# Mutations in a minibinder against a bacterial mRNA interferase

The target was a bacterial mRNA interferase.

Target sequence: MYKLNRGQLWLANLGTVQGCDDHIKRGIRPVVIVSNNRANKYSPVIHVVPVTTKVRRRRYLPTHVFLNGFHTPGLHSHSTATCEQVQAINTTDLIEYIGKLSRTQMLKISLALAVQFAIDTEGEV

Starting binder: DREELDEFIDEQVEQLIFIRKTIEKMARRSKNDPEKSKLLIKILKEMLKEFDKDVDELIEEFE

Co-folded model of the target and the binder:
């Protein structure tokens, strides 16, 4: 239906918790597509970053990216992209397109993912 | 709570400084490509403007 592109914000079903303590974001929530567009076109599996409306700061993580609720189409409150919780989902888990992040928001997310995975964004020498 | 807001702003400043340093490194490594260096500086200016708006709007929400 929609062409899936990196930077799109979708409502997605991330499943339900079946264990006791679960630190992984689940449930129906906004997600940001972060997989590359070649993978998005040809693979039934994409990678997404879950978004939470809880902007509270008990612990700052350098992998949390603030999304301004007034200036992010598809969001109605300030939100956090929790990049350390990037996960693979099936494209059939996407429910509804709700918006697109700006270039600067996506750069912040890219750098946060590089921090999470210890990737040198300047290339490895 | 105001302490939570101040702490959040401080963390966003730290993130912005990290991004600035990363962009400056990329621009130095692209000194033979002036169009890429211009684009990187433009992106940094754009992020600074967005940060300014984010702070203003967060303070307004705190009343």
């Amino acid at each position: 239906m929609y062409k899936l592109n990196r930077g799109q914000l979708w409502l997605a079903n991330l499943g339900t918790v079946q264990g006791c303590d679960d630190h992984i974001k689940r449930g129906i929530r906004p997600v940001v597509i972060v997989s590359n567009n070649r993978a998005n076109k040809y693979s039934p599996v994409i990678h997404v970053v879950p978004v939470t409306t809880k902007v509270r700061r008990r612990r700052y993580l350098p992998t949390h990216v603030f999304l301004n609720g007034f200036h992010t189409p598809g969001l109605h409150s300030h939100s956090t992209a929790t990049c350390e919780q990037v996960q693979a989902i099936n494209t059939t888990d996407l429910i509804e397109y709700i918006g697109k992040l700006s270039r600067t928001q996506m750069l912040k997310i890219s750098l946060a993912l590089a921090v999470q995975f210890a990737i040198d964004t300047e290339g490895e020498v | 709570d105001r302490e939570e807001l101040d702490e959040f702003i401080d963390e966003q400043v730290e993130q912005l400084i990290f991004i600035r340093k990363t962009i400056e490194k990329m621009a130095r490594r692209s000194k033979n490509d002036p169009e890429k260096s211009k684009l990187l500086i433009k992106i940094l200016k754009e992020m600074l403007k967005e940060f300014d708006k984010d702070v203003d709007e967060l303070i307004e929400e705190f009343e």

All structures and binding outcomes below were predicted by computation, and none was measured.

## Side chains along helix 1

The predicted effect of I23T on binding was detrimental. The mutation replaced a hydrophobic side chain in the binder's first helix with a smaller, polar one that is less favorable for helix formation. Neither the starting design nor the mutant could be placed reliably on the target, so no contact could account for the difference. The starting design remained the current lead.

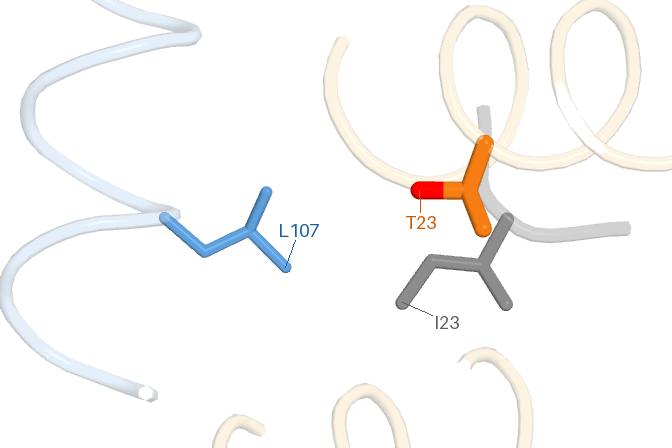
I23T is shown with target L107; in all close-ups the old side chain is gray, the new one orange and the target's residues blue. Throughout, dashed lines are the polar contacts of just the one model drawn; the text goes by what most predictions agree on, which may be fewer bonds.

Q12L rendered the binder less potent at binding the target, according to the prediction. Leucine offered a nonpolar surface in place of glutamine's amide, but the binder's position stayed uncertain and the cause of the decline could not be traced. The mutation was dropped.

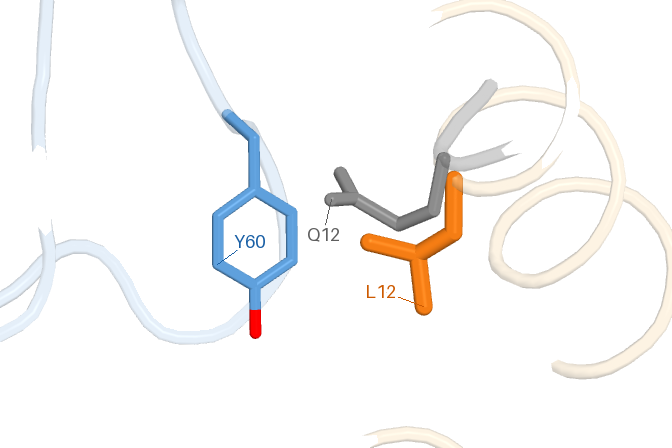
Q12L is shown with target Y60, with the old binder superimposed on the new pose.

Against the current lead, I23R was predicted to bind more weakly. Again there was no dependable binding arrangement to inspect. Both a small polar residue and a long charged one had now fared worse than isoleucine, which tentatively suggested a preference for a hydrophobic side chain at position 23. I23 was retained.

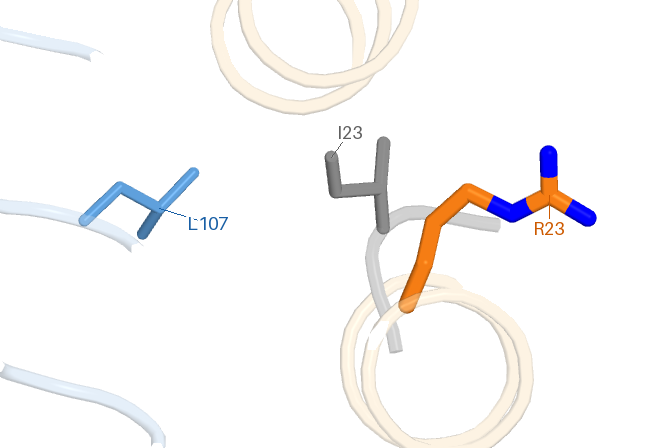
I23R is shown with target L107.

For E11H, the predicted call was greatly enhanced binding. Whereas the design with glutamate had no well-defined place on the target, the mutant settled into one. H11 lay against target Y60 and P62, both in a loop, and against the strand residue H64, to whose backbone it also formed a hydrogen bond. A flat, largely neutral imidazole can rest against other rings while making a polar contact, which probably suited this patch better than a carboxylate that is costly to bury. The mutant became the current lead.

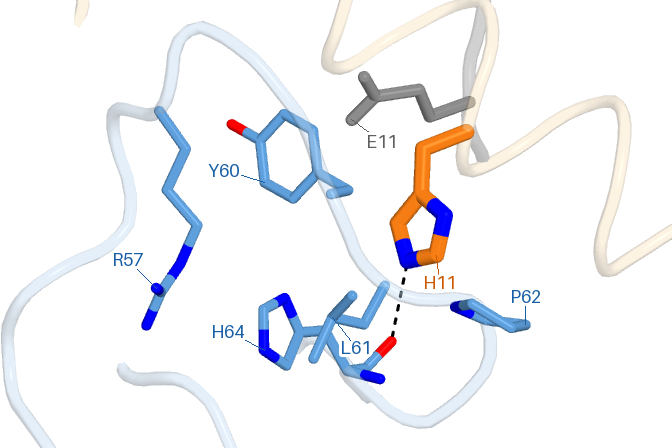
E11H is shown with target R57, Y60, L61, P62 and H64.

## The target's loops and the helix around K108

Introducing K53R gave an improvement in predicted binding. In the binder's second helix, K53 had only grazed target N68 and H71, whereas R53 rested against H71. Arginine's planar guanidinium group may have offered the histidine ring a better partner than lysine's amine. Binder R29 also gained a hydrogen bond to the backbone of target E122, so the benefit may not have been purely local. K53R was carried forward with E11H.

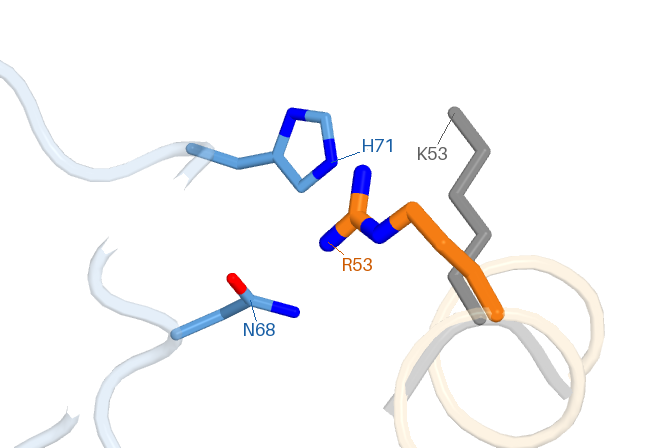
K53R is shown with target N68 and H71.

The computed effect of E7D on binding was unfavorable. Both side chains touched target Y60 from helix 1, but the mutant lost salt bridges from binder D1 and E3 to target R58, and from binder K25 to target E122. Aspartate keeps glutamate's charge but is shorter and less suited to a helix, so it may have unsettled the start of helix 1. E7 was kept.

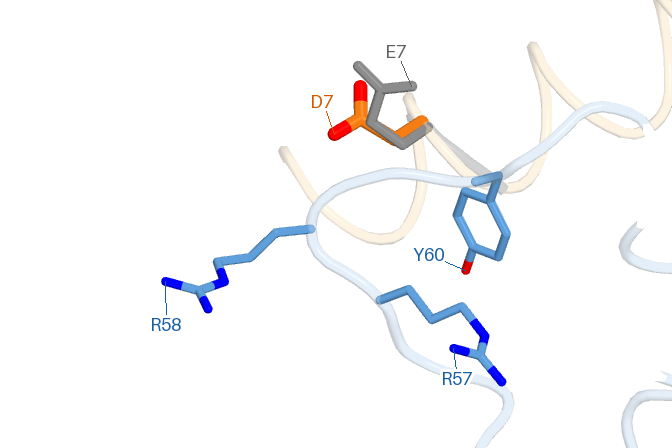
E7D is shown with target R57, R58 and Y60.

M47L left the binder neither more nor less potent in the prediction. From helix 2, M47 had reached across T104, L107 and K108 on a target helix, while the shorter, branched leucine touched only T104. The contacts did not explain why this smaller footprint carried no evident cost. The current lead kept its methionine.

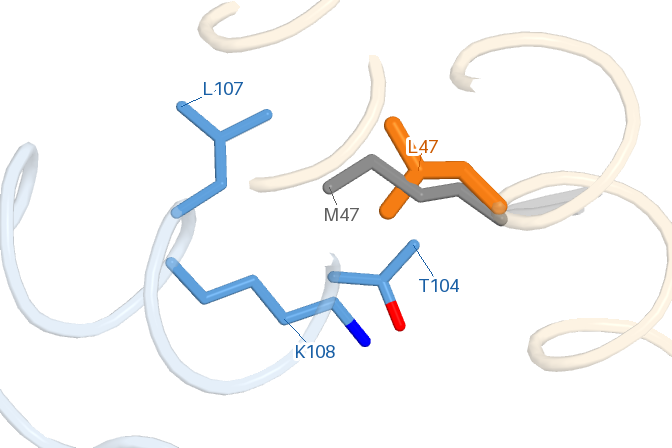
M47L is shown with target T104, L107 and K108.

Compared with the current lead, F8L was about equivalent in predicted binding. Leucine preserved the contacts that phenylalanine had made from helix 1 with target Y60 and F66, suggesting that nonpolar bulk mattered more here than an aromatic ring. Elsewhere, gains and losses appeared to balance. Binder Q12, D54 and E61 picked up contacts with target F66, N68 and F70, respectively. Binder H11 drew away from target P62, binder F18 from target L111, and binder E4 lost its salt bridge to target R56. The mutation was not adopted.

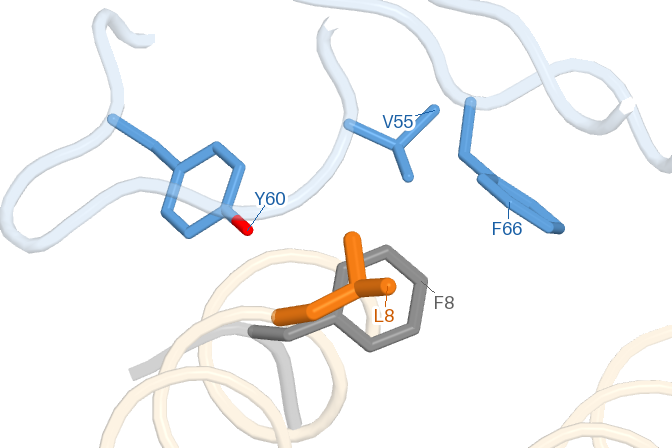
F8L is shown with target V55, Y60 and F66.

The prediction for E61R was reduced binding. Near the end of helix 2, E61 had sat in loose contact with target V55, R56 and H78, and arginine merely brushed the latter two. Reversing the charge placed a positive group close to target R56, a plausible source of repulsion, although such faint contacts left that explanation uncertain. E61 was retained.

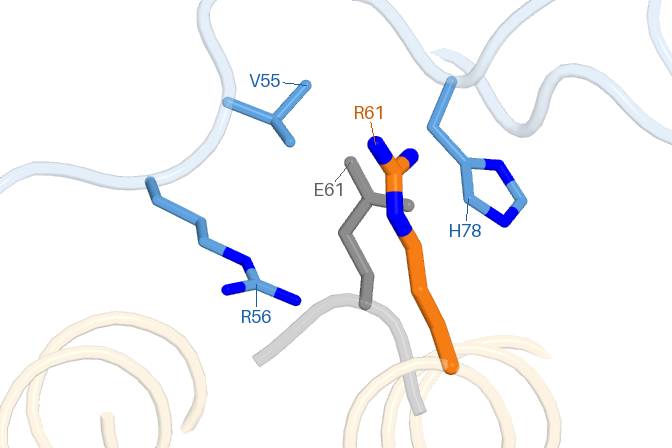
E61R is shown with target V55, R56 and H78.

Introducing E57I brought a decline in modelled binding. Binder E57 had hydrogen-bonded to the target loop residues N68 and H71 while lying against F70. Isoleucine kept the contact with F70 and added one with target H78, but it could not form those hydrogen bonds, and neighboring binder L58 lost its own contact with H78. The nonpolar side chain apparently did not compensate for the missing polar interactions, and the current lead was unchanged.

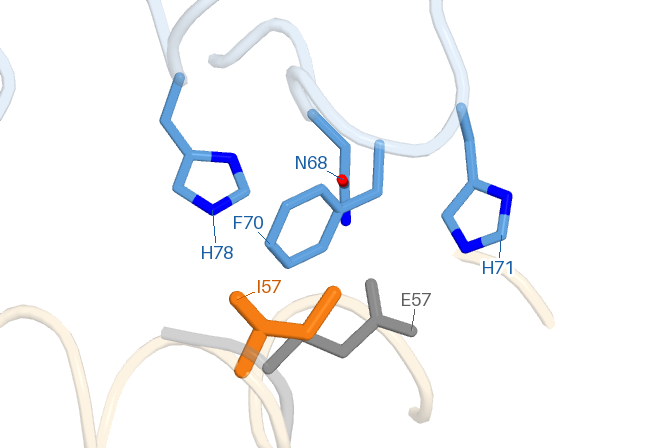
E57I is shown with target N68, F70, H71 and H78.

## The middle of helix 1

The effect of I19F on predicted binding was favorable. Like isoleucine, phenylalanine lay against K108 and L111 on the target helix, but it offered a broader surface to the leucine and to the aliphatic stem of the lysine. Binder I23 now reached target L107 and L111, and binder F8 reached target V55. The salt bridges from binder D1 and E3 to target R58 and from binder E4 to target R56 disappeared. Closer hydrophobic contact seemed to outweigh these ion pairs, which cast doubt on whether the loss of the R58 bridges alone explained the E7D result. I19F joined E11H and K53R in the current lead.

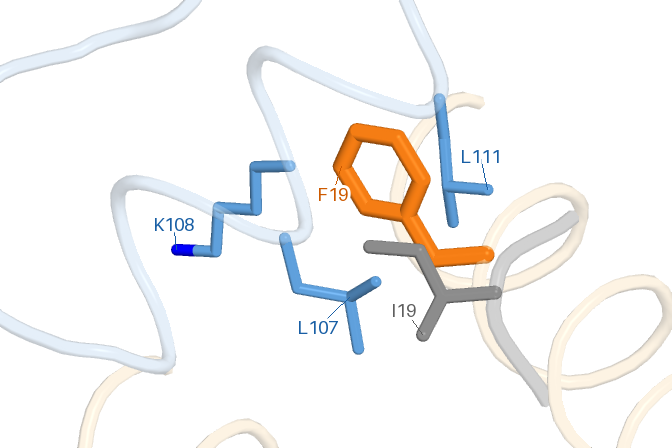
I19F is shown with target L107, K108 and L111.

Q15K rendered the binder far less potent in the computed comparison. Q15 had formed hydrogen bonds to the backbone of target P62 and H64, next to the site occupied by binder H11. With lysine, the binder could no longer be positioned with confidence. Glutamine's neutral amide can both donate and accept hydrogen bonds, whereas lysine only donates and brings a charge. That mismatch probably removed an anchor for the whole interface, and Q15 was kept.

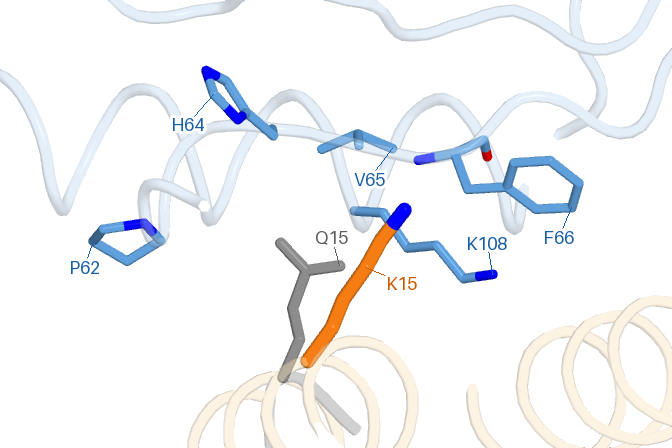
Q15K is shown with target P62, H64, V65, F66 and K108, with the mutant superimposed on the earlier design's pose.

## Helix 2 and the binder's periphery

Relative to the current lead, E57D was much weaker in predicted binding. Aspartate still hydrogen-bonded to target N68 and H71 and also touched F70, so the local contacts did not explain the loss. Further away, contacts were broken between binder F8 and target V55, binder I23 and target L111, and binder I43 and target T104. In exchange, binder E4 and E50 formed salt bridges with target R56 and K108, respectively, and binder L58 met target F66. The shorter side chain may have held its partners only by shifting the binder. Together with E57I, this suggested that the position needed both polarity and glutamate's reach. The mutation was rejected.

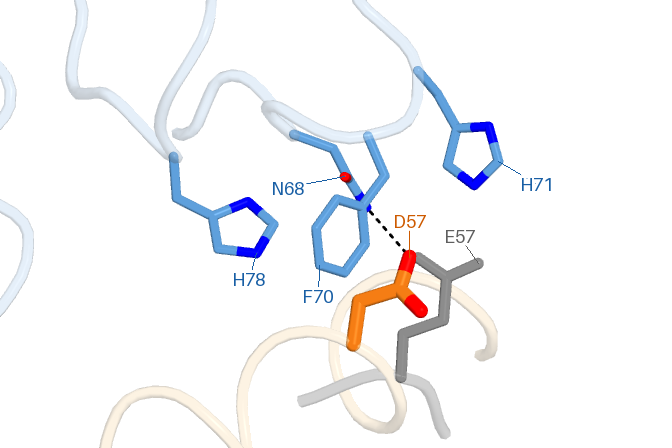
E57D is shown with target N68, F70, H71 and H78.

M47L was examined again, now alongside F19, and the predicted call was sharply reduced binding. M47 had contacted target L107 and K108, while leucine kept only K108. Binder I23 also lost target L107, and binder I43 lost target R103. New contacts from binder F19 to target A112 and from binder L58 to target F66 did not compensate. Nor did a salt bridge between binder E50 and target K108, or the separation of binder K42 from the like-charged target R103. The same mutation had been neutral before I19F, so the arrangement around F19 may have depended on methionine's length and flexibility. M47 stayed.

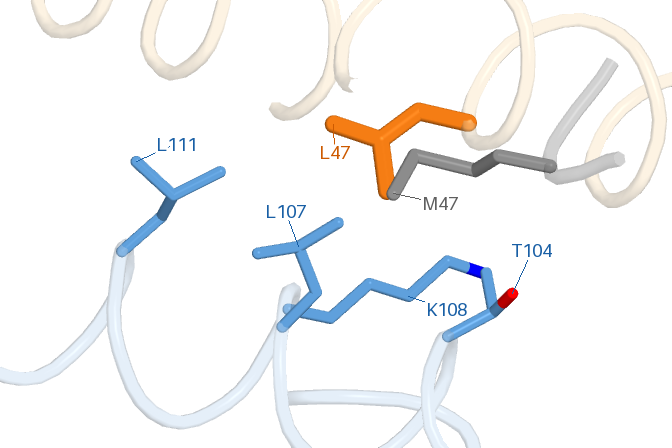
M47L is shown with target T104, L107, K108 and L111.

Introducing D6Y produced no clear shift in predicted binding. Neither aspartate nor tyrosine made a lasting contact with the target from this position early in helix 1. A large change in size and charge was presumably tolerated because the side chain lay outside the interface. The mutation was not carried forward.

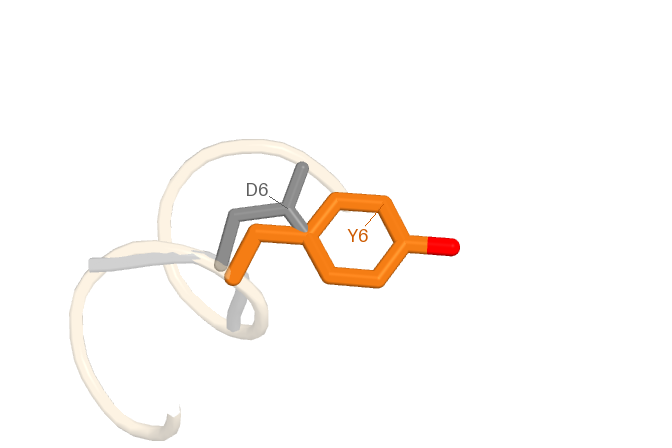
D6Y is shown alone, as no target residue was close enough to be drawn.

The predicted effect of E50F on binding was strongly detrimental. E50 had both touched and hydrogen-bonded to target T104, and phenylalanine kept only the nonpolar contact. Binder F18 also lost target V115, and binder I23 lost target L107. The mutant gained salt bridges from binder E3 and E4 to target R58 and R56, respectively, and a contact between binder H11 and target H64, while binder K42 moved away from target R103. These changes did not offset the losses. A bulky ring probably fitted poorly against the threonine hydroxyl and displaced the binder from the target helix. E50 was retained.

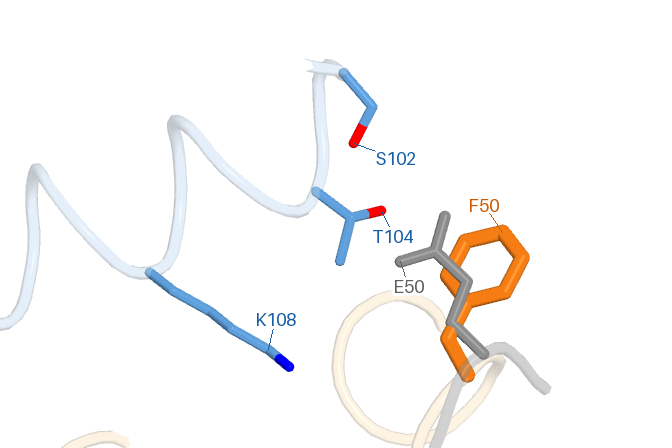
E50F is shown with target S102, T104 and K108.

## The complete interface

The best design combined E11H, K53R and I19F. It was predicted to bind far better than the starting design, and its interface was modelled with confidence.

Final binder: DREELDEFIDHQVEQLIFFRKTIEKMARRSKNDPEKSKLLIKILKEMLKEFDRDVDELIEEFE

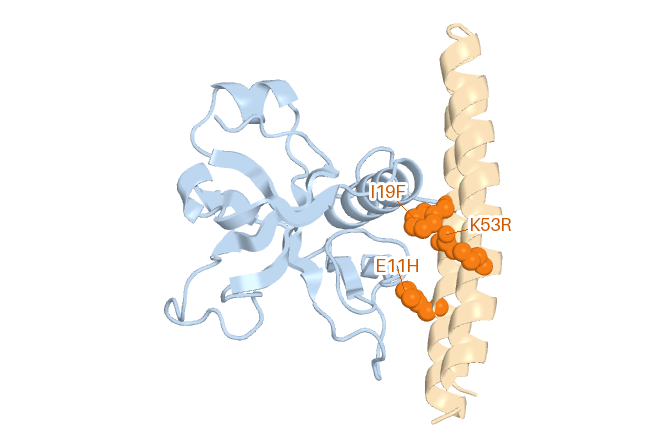
The whole final complex is shown with the target in pale blue, the binder in pale orange and the side chains that differ from the start as orange spheres.

## What the predictions favored at this target

Around target Y60 to H64, the predictions favored largely neutral side chains able to hydrogen-bond to the backbone. Binder H11 and Q15 filled this role, and the designs with glutamate at 11 or lysine at 15 had no reliable pose. Beside them, target Y60 and F66 accepted either phenylalanine or leucine at binder position 8, although leucine was tested only before I19F.

On the target helix, L107, L111, V115 and the stem of K108 called for hydrophobic cover, supplied by binder F18, F19, T22, I23, I43 and M47. Phenylalanine was preferred to isoleucine at 19, and with it in place methionine was strongly preferred to leucine at 47. At the polar end of this patch, binder E50 hydrogen-bonded to target T104, and binder E46, which was never mutated, formed a salt bridge with target R103.

The target loop residues N68, H71 and H78 favored polar partners. In the final model, binder R53 hydrogen-bonded to H71, D54 to N68, E57 to both, and E61 to H78.

The predictions argued against shortening the glutamates at binder positions 7 and 57, putting hydrophobic residues at 50 or 57, reversing the charge at 61 and, less certainly, making position 23 polar. Salt bridges from the binder's N-terminus to target R56 and R58 were a poor guide to predicted binding, and were not worth gaining at the expense of hydrophobic contact with the target helix.